# Exploring a minibinder's interface with a DUF4265 protein

The target is a DUF4265 domain-containing protein. Its binding site spans several beta strands and the neighboring loops and helices, mixing hydrophobic side chains with polar and charged ones.

Target sequence: MATANGQQTSGTSRTTFEVAFDLSPEAPDWPPVAVERLWGERTAVDSELRLLNVPFFARGVAYGDLVHVRPDHDRRELVFERLNGESGHSTVRITLLDGRARRDVQDRLRAAGCSWETAAQFAALLAVDVPADGDYRALRDWLTARSGEGAIEFQESAISARHLEQVPNFPA

Starting binder, 72 residues: MRLRFRVRPRDERDRKGPLLYARRIPSDMSPDDLYLVLSFILYQVQRRTGRPAELDLYLDEDGEYEVEVYEV

Predicted starting complex, target first:
Amino acid sequence: MATANGQQTSGTSRTTFEVAFDLSPEAPDWPPVAVERLWGERTAVDSELRLLNVPFFARGVAYGDLVHVRPDHDRRELVFERLNGESGHSTVRITLLDGRARRDVQDRLRAAGCSWETAAQFAALLAVDVPADGDYRALRDWLTARSGEGAIEFQESAISARHLEQVPNFPA
Amino acid sequence: MRLRFRVRPRDERDRKGPLLYARRIPSDMSPDDLYLVLSFILYQVQRRTGRPAELDLYLDEDGEYEVEVYEV
């Protein structure tokens, strides 16, 4: 009978792995970590994983993206090298400037079909997955208004080509 | 923690470069959350403007934080 990794006792090798994203400093104390690790599942292509998490800090990748990885023998881990393909999902990073905005933000994300992750050590930060079929324009307009009101700040960490087509200008 | 922010009286904000960003935020945020928020703000302002910047945190007379980011 299979155990912790869901093995069916057939000797099937594991299909999910962590991939390390080395993060370059971009400002004083940002990002707040040097490495972010995401889960990925193996595809039919060698050295390729499909991401299973939304990143908090890594830029340029989103849930479901295909990434090329390299084994690093000294670190004993897989390391991200490059994007192989977009899933169509996007990643938005939101920080709450006012904790009282949390409920409204989460309700809006839920209504938009998004999912998000939080972490205890970064309680004011939401890592947001925007589904490929989502109305990105409406979400972006809403977030922009909340930022103008001082309730949040946000960053478009990775915007898919599909979502870019929905907005007239992408400011970066 | 590699960056520390200090609360300063407003009367100590002489000789600043151009103001790039300003917000008032509630003072009831935990220290860890405040540090994260301030770090993100400084990062975003530098990314949006392309200018090197410094962040100042002031406590106003109502006990709220004033966040100001200046070009250096």

All structures and binding changes here are computational predictions, not measurements. Each design mutates the parent sequence, meaning the best binder so far.

## Design 1

Q: Aspartate 33, in the binder's helix, rests against target Ala124. What comes of mutating aspartate 33 to asparagine?

A: The design ranks about the same, so the parent sequence stays. Asn33 hydrogen-bonds to the backbone of target Ala124, and the negative charge appears dispensable.

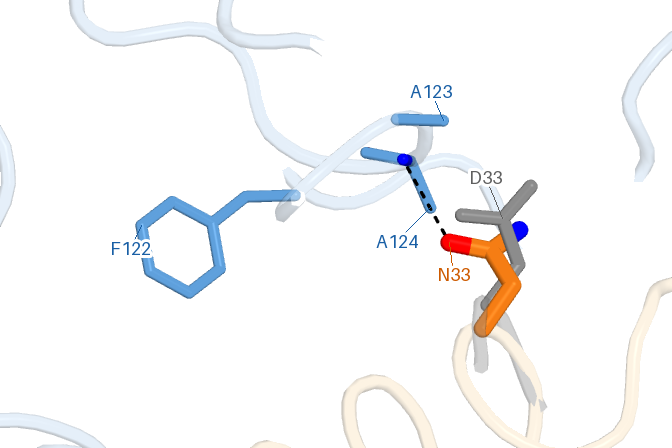
Aspartate 33 (old, gray) to asparagine (new, orange), with target Phe122, Ala123 and Ala124 in blue. The close-ups each come from a single predicted structure, whose polar contacts are dashed; some don't hold up in repeat predictions, and the text doesn't count them.

## Design 2

Q: In the binder's helix, Phe40 contacts target Trp30, Arg93, Thr95 and Glu153 through Gln155, while Arg48 grazes target Glu153. What about phenylalanine 40 to tryptophan with arginine 48 to valine?

A: The pair ranks worse and is dropped. No reliable binding arrangement emerges. Tryptophan may be too bulky here, but its effect cannot be separated from the valine's.

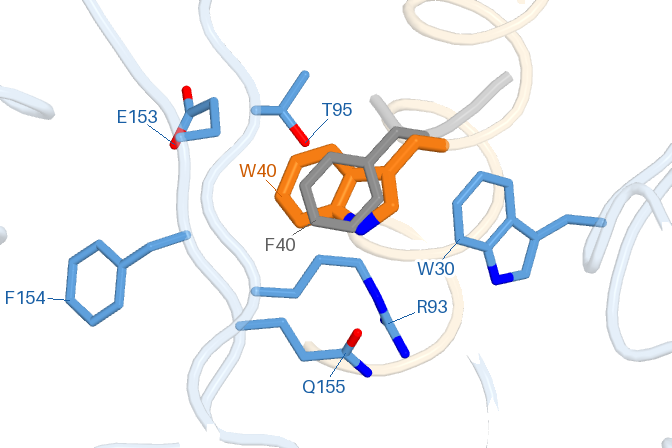
Phenylalanine 40 to tryptophan, among target Trp30, Arg93, Thr95 and Glu153 through Gln155.

## Design 3

Q: Binder loop residue Met29 leans on target Leu97, and helix residue Val37 lightly touches target Thr95, Leu96, Leu97 and Ala124. How does methionine 29 to arginine fare with valine 37 to leucine?

A: It is predicted to bind far worse and is discarded. The binder's placement becomes uncertain. A charge beside target Leu97, crowding at binder position 37, or both could be responsible.

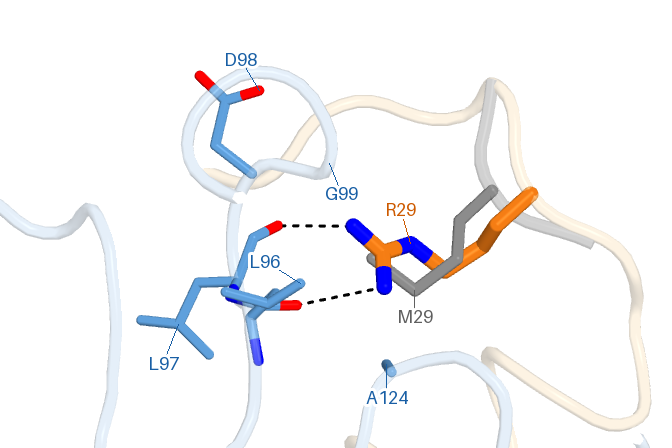
Methionine 29 to arginine, near target Leu96, Leu97 and Asp98.

## Design 4

Q: Binder loop residue Arg2 has a backbone hydrogen bond with target Asp29, while binder strand residue Glu64 has no stable contact. What follows from arginine 2 to lysine plus glutamate 64 to tyrosine?

A: This design ranks better and becomes the parent sequence. Lys2 forms a salt bridge with target Asp29 and Tyr64 brushes target Arg100, while binder Leu3 loses its packing against target Pro28 and Asp29. Either mutation could supply the gain.

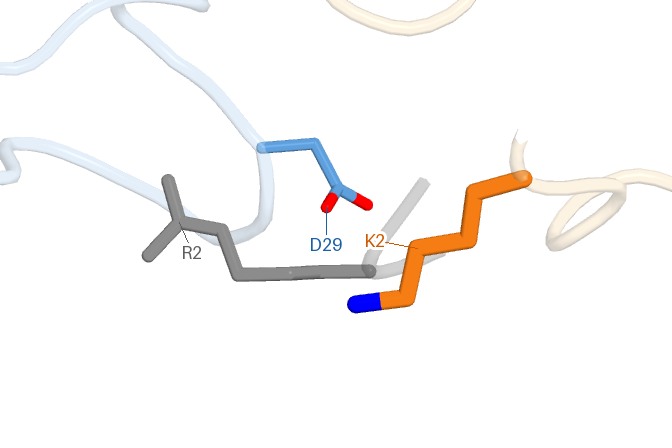
Arginine 2 to lysine beside target Asp29, with the old binder overlaid on the new pose.

## Design 5

Q: Binder Val37 just reaches target Leu96, Leu97 and Ala124. What does valine 37 to serine do?

A: The mutation is computed to be highly unfavorable and is rejected. The complex has no dependable predicted structure. Valine may complete a hydrophobic patch or support the binder's helix, roles that suit a small polar residue poorly.

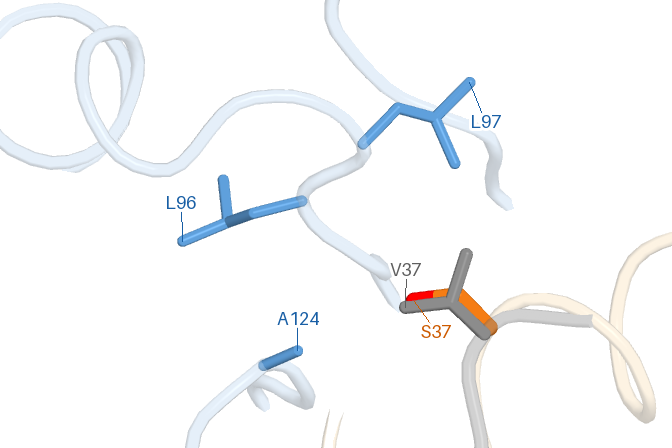
Valine 37 to serine, overlaid on the parent's pose, with target Leu96, Leu97 and Ala124.

## Design 6

Q: Arg47, in the binder's helix, lies near the likewise positive target Arg59. How does arginine 47 to alanine compare?

A: It ranks worse, so arginine stays. Ala47 makes no lasting contact, although binder Tyr43 gains a hydrogen bond to target Arg59. These contacts do not explain the decline.

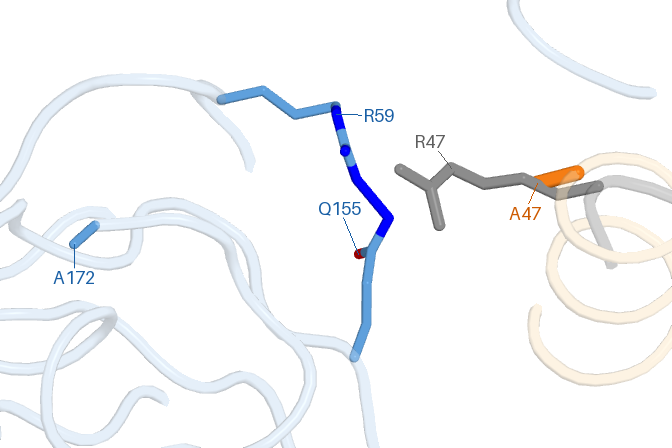
Arginine 47 to alanine, with target Arg59, Gln155 and Ala172.

## Design 7

Q: Binder loop residue Arg4 has no consistent target contact. What is the effect of arginine 4 to isoleucine?

A: Predicted binding is worse, and the parent sequence is kept. Ile4 also lacks a partner, while binder Leu3 regains contact with target Pro28. The interface offers no clear cause.

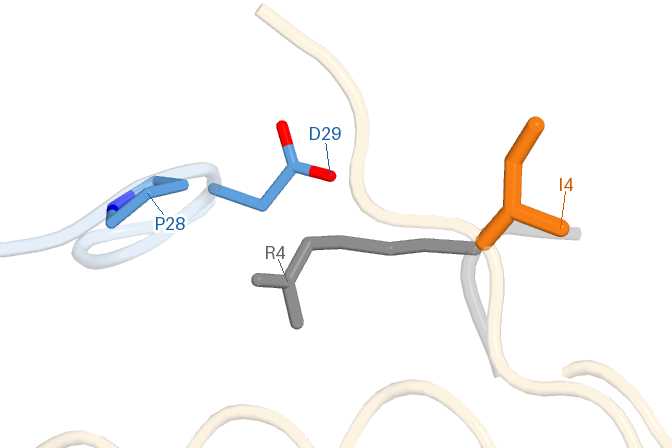
Arginine 4 to isoleucine, with target Pro28 and Asp29.

## Design 8

Q: Binder Lys2 forms a salt bridge with target Asp29. What happens on changing lysine 2 to glutamate?

A: The ranking hardly moves, and lysine remains. Glu2 has no stable contact, suggesting that the salt bridge contributes little.

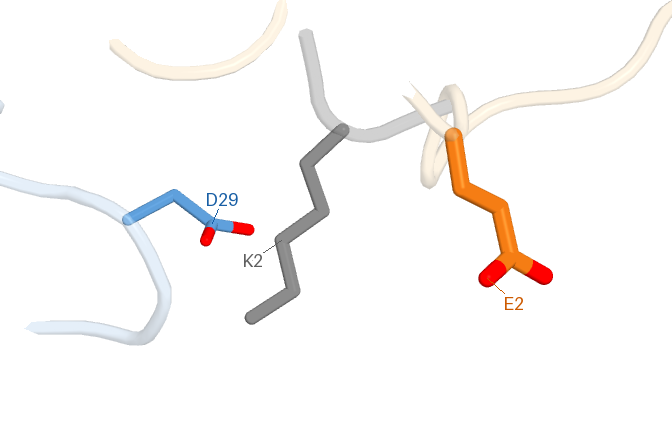
Lysine 2 to glutamate, with target Asp29.

## Design 9

Q: Binder Asp33 now sits against target Ala123 and Ala124, hydrogen-bonding to their backbones. What about aspartate 33 to serine?

A: The mutation is computed to be roughly neutral and is not kept. Ser33 only skims those alanines, and binder Leu42 picks up target Pro28. As with asparagine, a compact polar replacement seems tolerated.

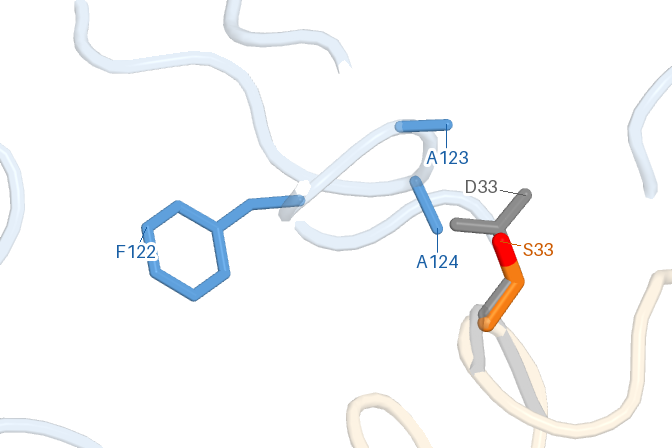
Aspartate 33 to serine, beside target Phe122, Ala123 and Ala124.

## Design 10

Q: Ser39, in the binder's helix, grazes target Asp29 and Trp30. How does serine 39 to asparagine fare?

A: The design ranks worse and is set aside. Asn39 presses against target Asp29, binder Phe40 reaches target Leu125, and binder Tyr43 loses its hydrogen bond to target Gln155. The larger side chain may shift how the helix sits.

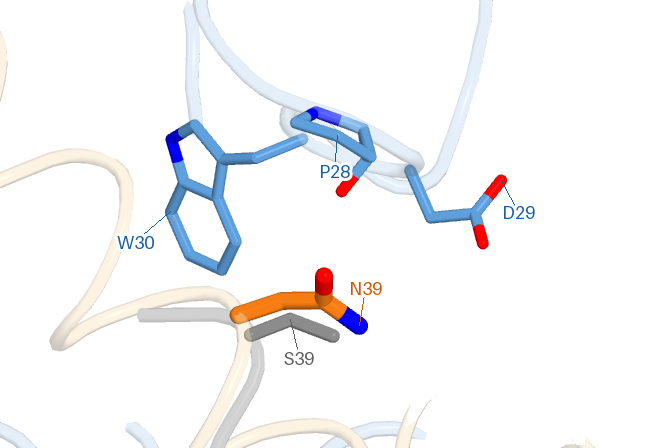
Serine 39 to asparagine, near target Pro28, Asp29 and Trp30.

## Design 11

Q: Leu36, in the binder's helix, contacts target Trp30 and Phe122. What does leucine 36 to phenylalanine do?

A: It is predicted to bind better, giving a new parent sequence. Phe36 keeps both contacts and adds target Pro32, Phe57 and Leu125, so its ring probably fills this aromatic-rich pocket more fully. Binder Met1 gains a backbone hydrogen bond with target Asp29, and binder Leu3 and Leu42 meet target Pro28. Binder Asp33 loses packing against target Ala124, and binder Tyr43 its hydrogen bond to target Gln155.

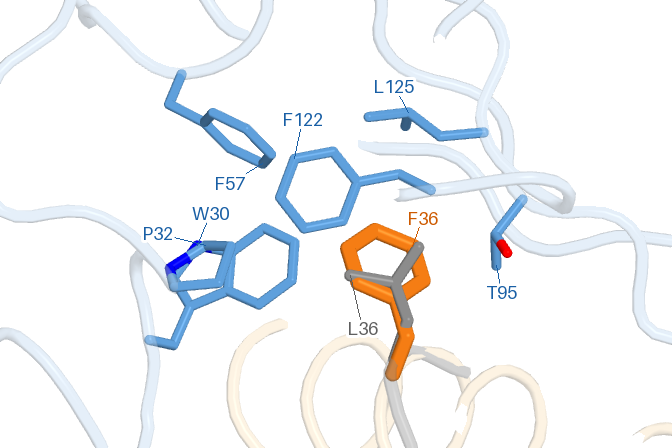
Leucine 36 to phenylalanine, among target Trp30, Pro32, Phe57, Phe122 and Leu125.

## Design 12

Q: Ile41, in the binder's helix, rests on target Leu97. What comes of isoleucine 41 to phenylalanine?

A: This design ranks far worse, so isoleucine stays. Phe41 still touches that leucine, but binder Leu3, Ile25 and Phe40 lose contact with target Pro28, Leu97 and Arg93, respectively. The ring may wedge the surfaces apart.

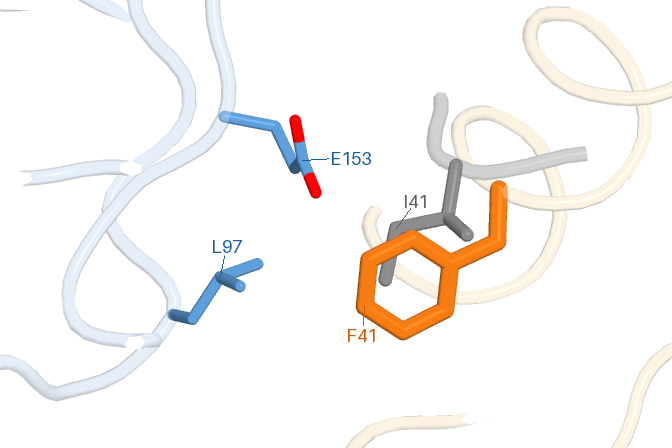
Isoleucine 41 to phenylalanine, with target Leu97 and Glu153.

## Design 13

Q: The binder's terminal Met1 touches target Pro28 and shares a backbone hydrogen bond with target Asp29. How does methionine 1 to leucine compare?

A: Predicted binding is essentially unchanged, and methionine is retained. Leu1 has no persistent contact and binder Leu3 leaves target Pro28, so these terminal interactions seem to matter little.

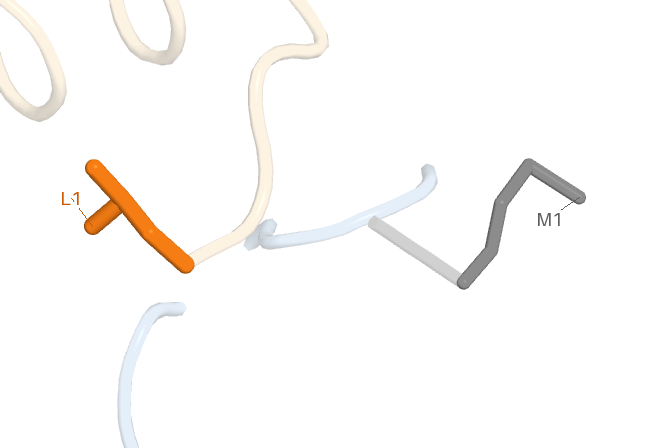
Methionine 1 to leucine, with the old binder overlaid on the new pose.

## Design 14

Q: Gln44, in the binder's helix, lies against target Glu153, hydrogen-bonding to it and to the backbone of target Phe154. What follows from glutamine 44 to isoleucine?

A: The mutation is computed to be favorable and joins the parent sequence. Ile44 nestles against target Gln155, while binder Tyr43 and Tyr64 gain hydrogen bonds to target Gln155 and Arg100, respectively. Isoleucine may fit this strand surface without the cost of stripping water from a polar group.

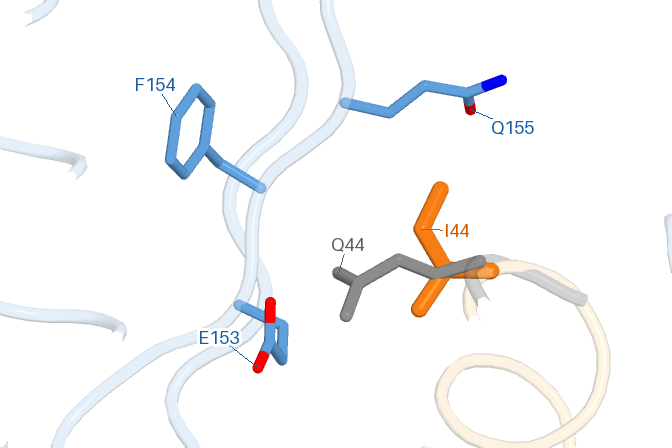
Glutamine 44 to isoleucine, beside target Glu153, Phe154 and Gln155.

## Design 15

Q: Binder Met1 still contacts target Pro28 and Asp29. What about methionine 1 to glutamate?

A: It ranks about level with the parent sequence, which stays. Glu1 only brushes target Asp29, and binder Leu42 leaves target Pro28. Binder Phe36 gains contact with target Pro32, and binder Tyr43 a hydrogen bond to target Glu26. Position 1 again appears permissive.

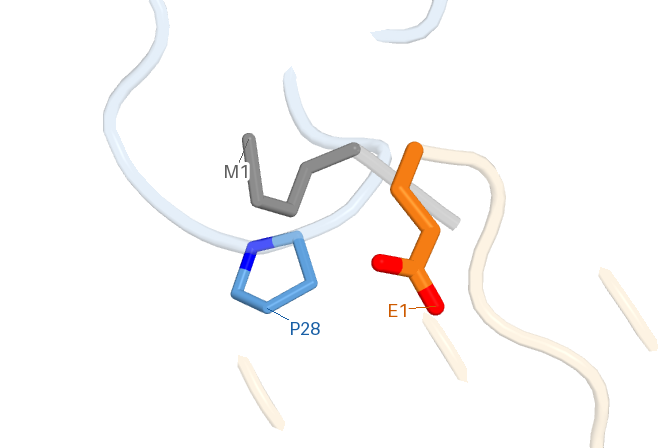
Methionine 1 to glutamate, with target Pro28.

## What the target wants from a binder

The best overall is design 14: MKLRFRVRPRDERDRKGPLLYARRIPSDMSPDDLYFVLSFILYIVQRRTGRPAELDLYLDEDGYYEVEVYEV

It carries arginine 2 to lysine, leucine 36 to phenylalanine, glutamine 44 to isoleucine and glutamate 64 to tyrosine. It ranks far better than the start, with a confidently predicted interface.

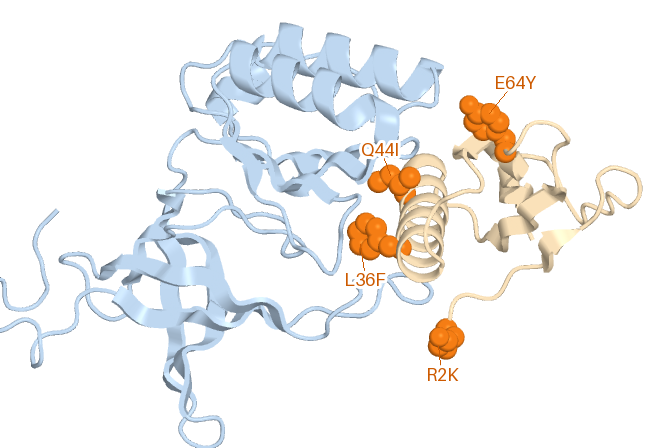
The final complex, with the target pale blue, the binder pale orange and side chains that differ from the start as orange spheres.

The predictions favor a helix with a hydrophobic, aromatic face. Binder Phe36 fits among target Trp30, Phe57, Thr95, Phe122 and Leu125, while binder Phe40 and Tyr43 each span target Trp30 and Gln155. Beside these rings, branched aliphatic side chains are favored: binder Val37, Ile41 and Ile44.

Polar contacts surround this core. Binder Arg23 and Arg48 form salt bridges with target Glu153, which also hydrogen-bonds to binder Tyr21, though none is tested alone. Binder Arg47, preferred over alanine, pairs with target Glu26 in the final complex.

Binder positions 1, 2 and 33 tolerate the replacements tried. The predictions most strongly disfavor serine at 37, phenylalanine at 41, and arginine at 29 combined with leucine at 37. They also argue against asparagine at 39, isoleucine at 4, and tryptophan at 40 combined with valine at 48.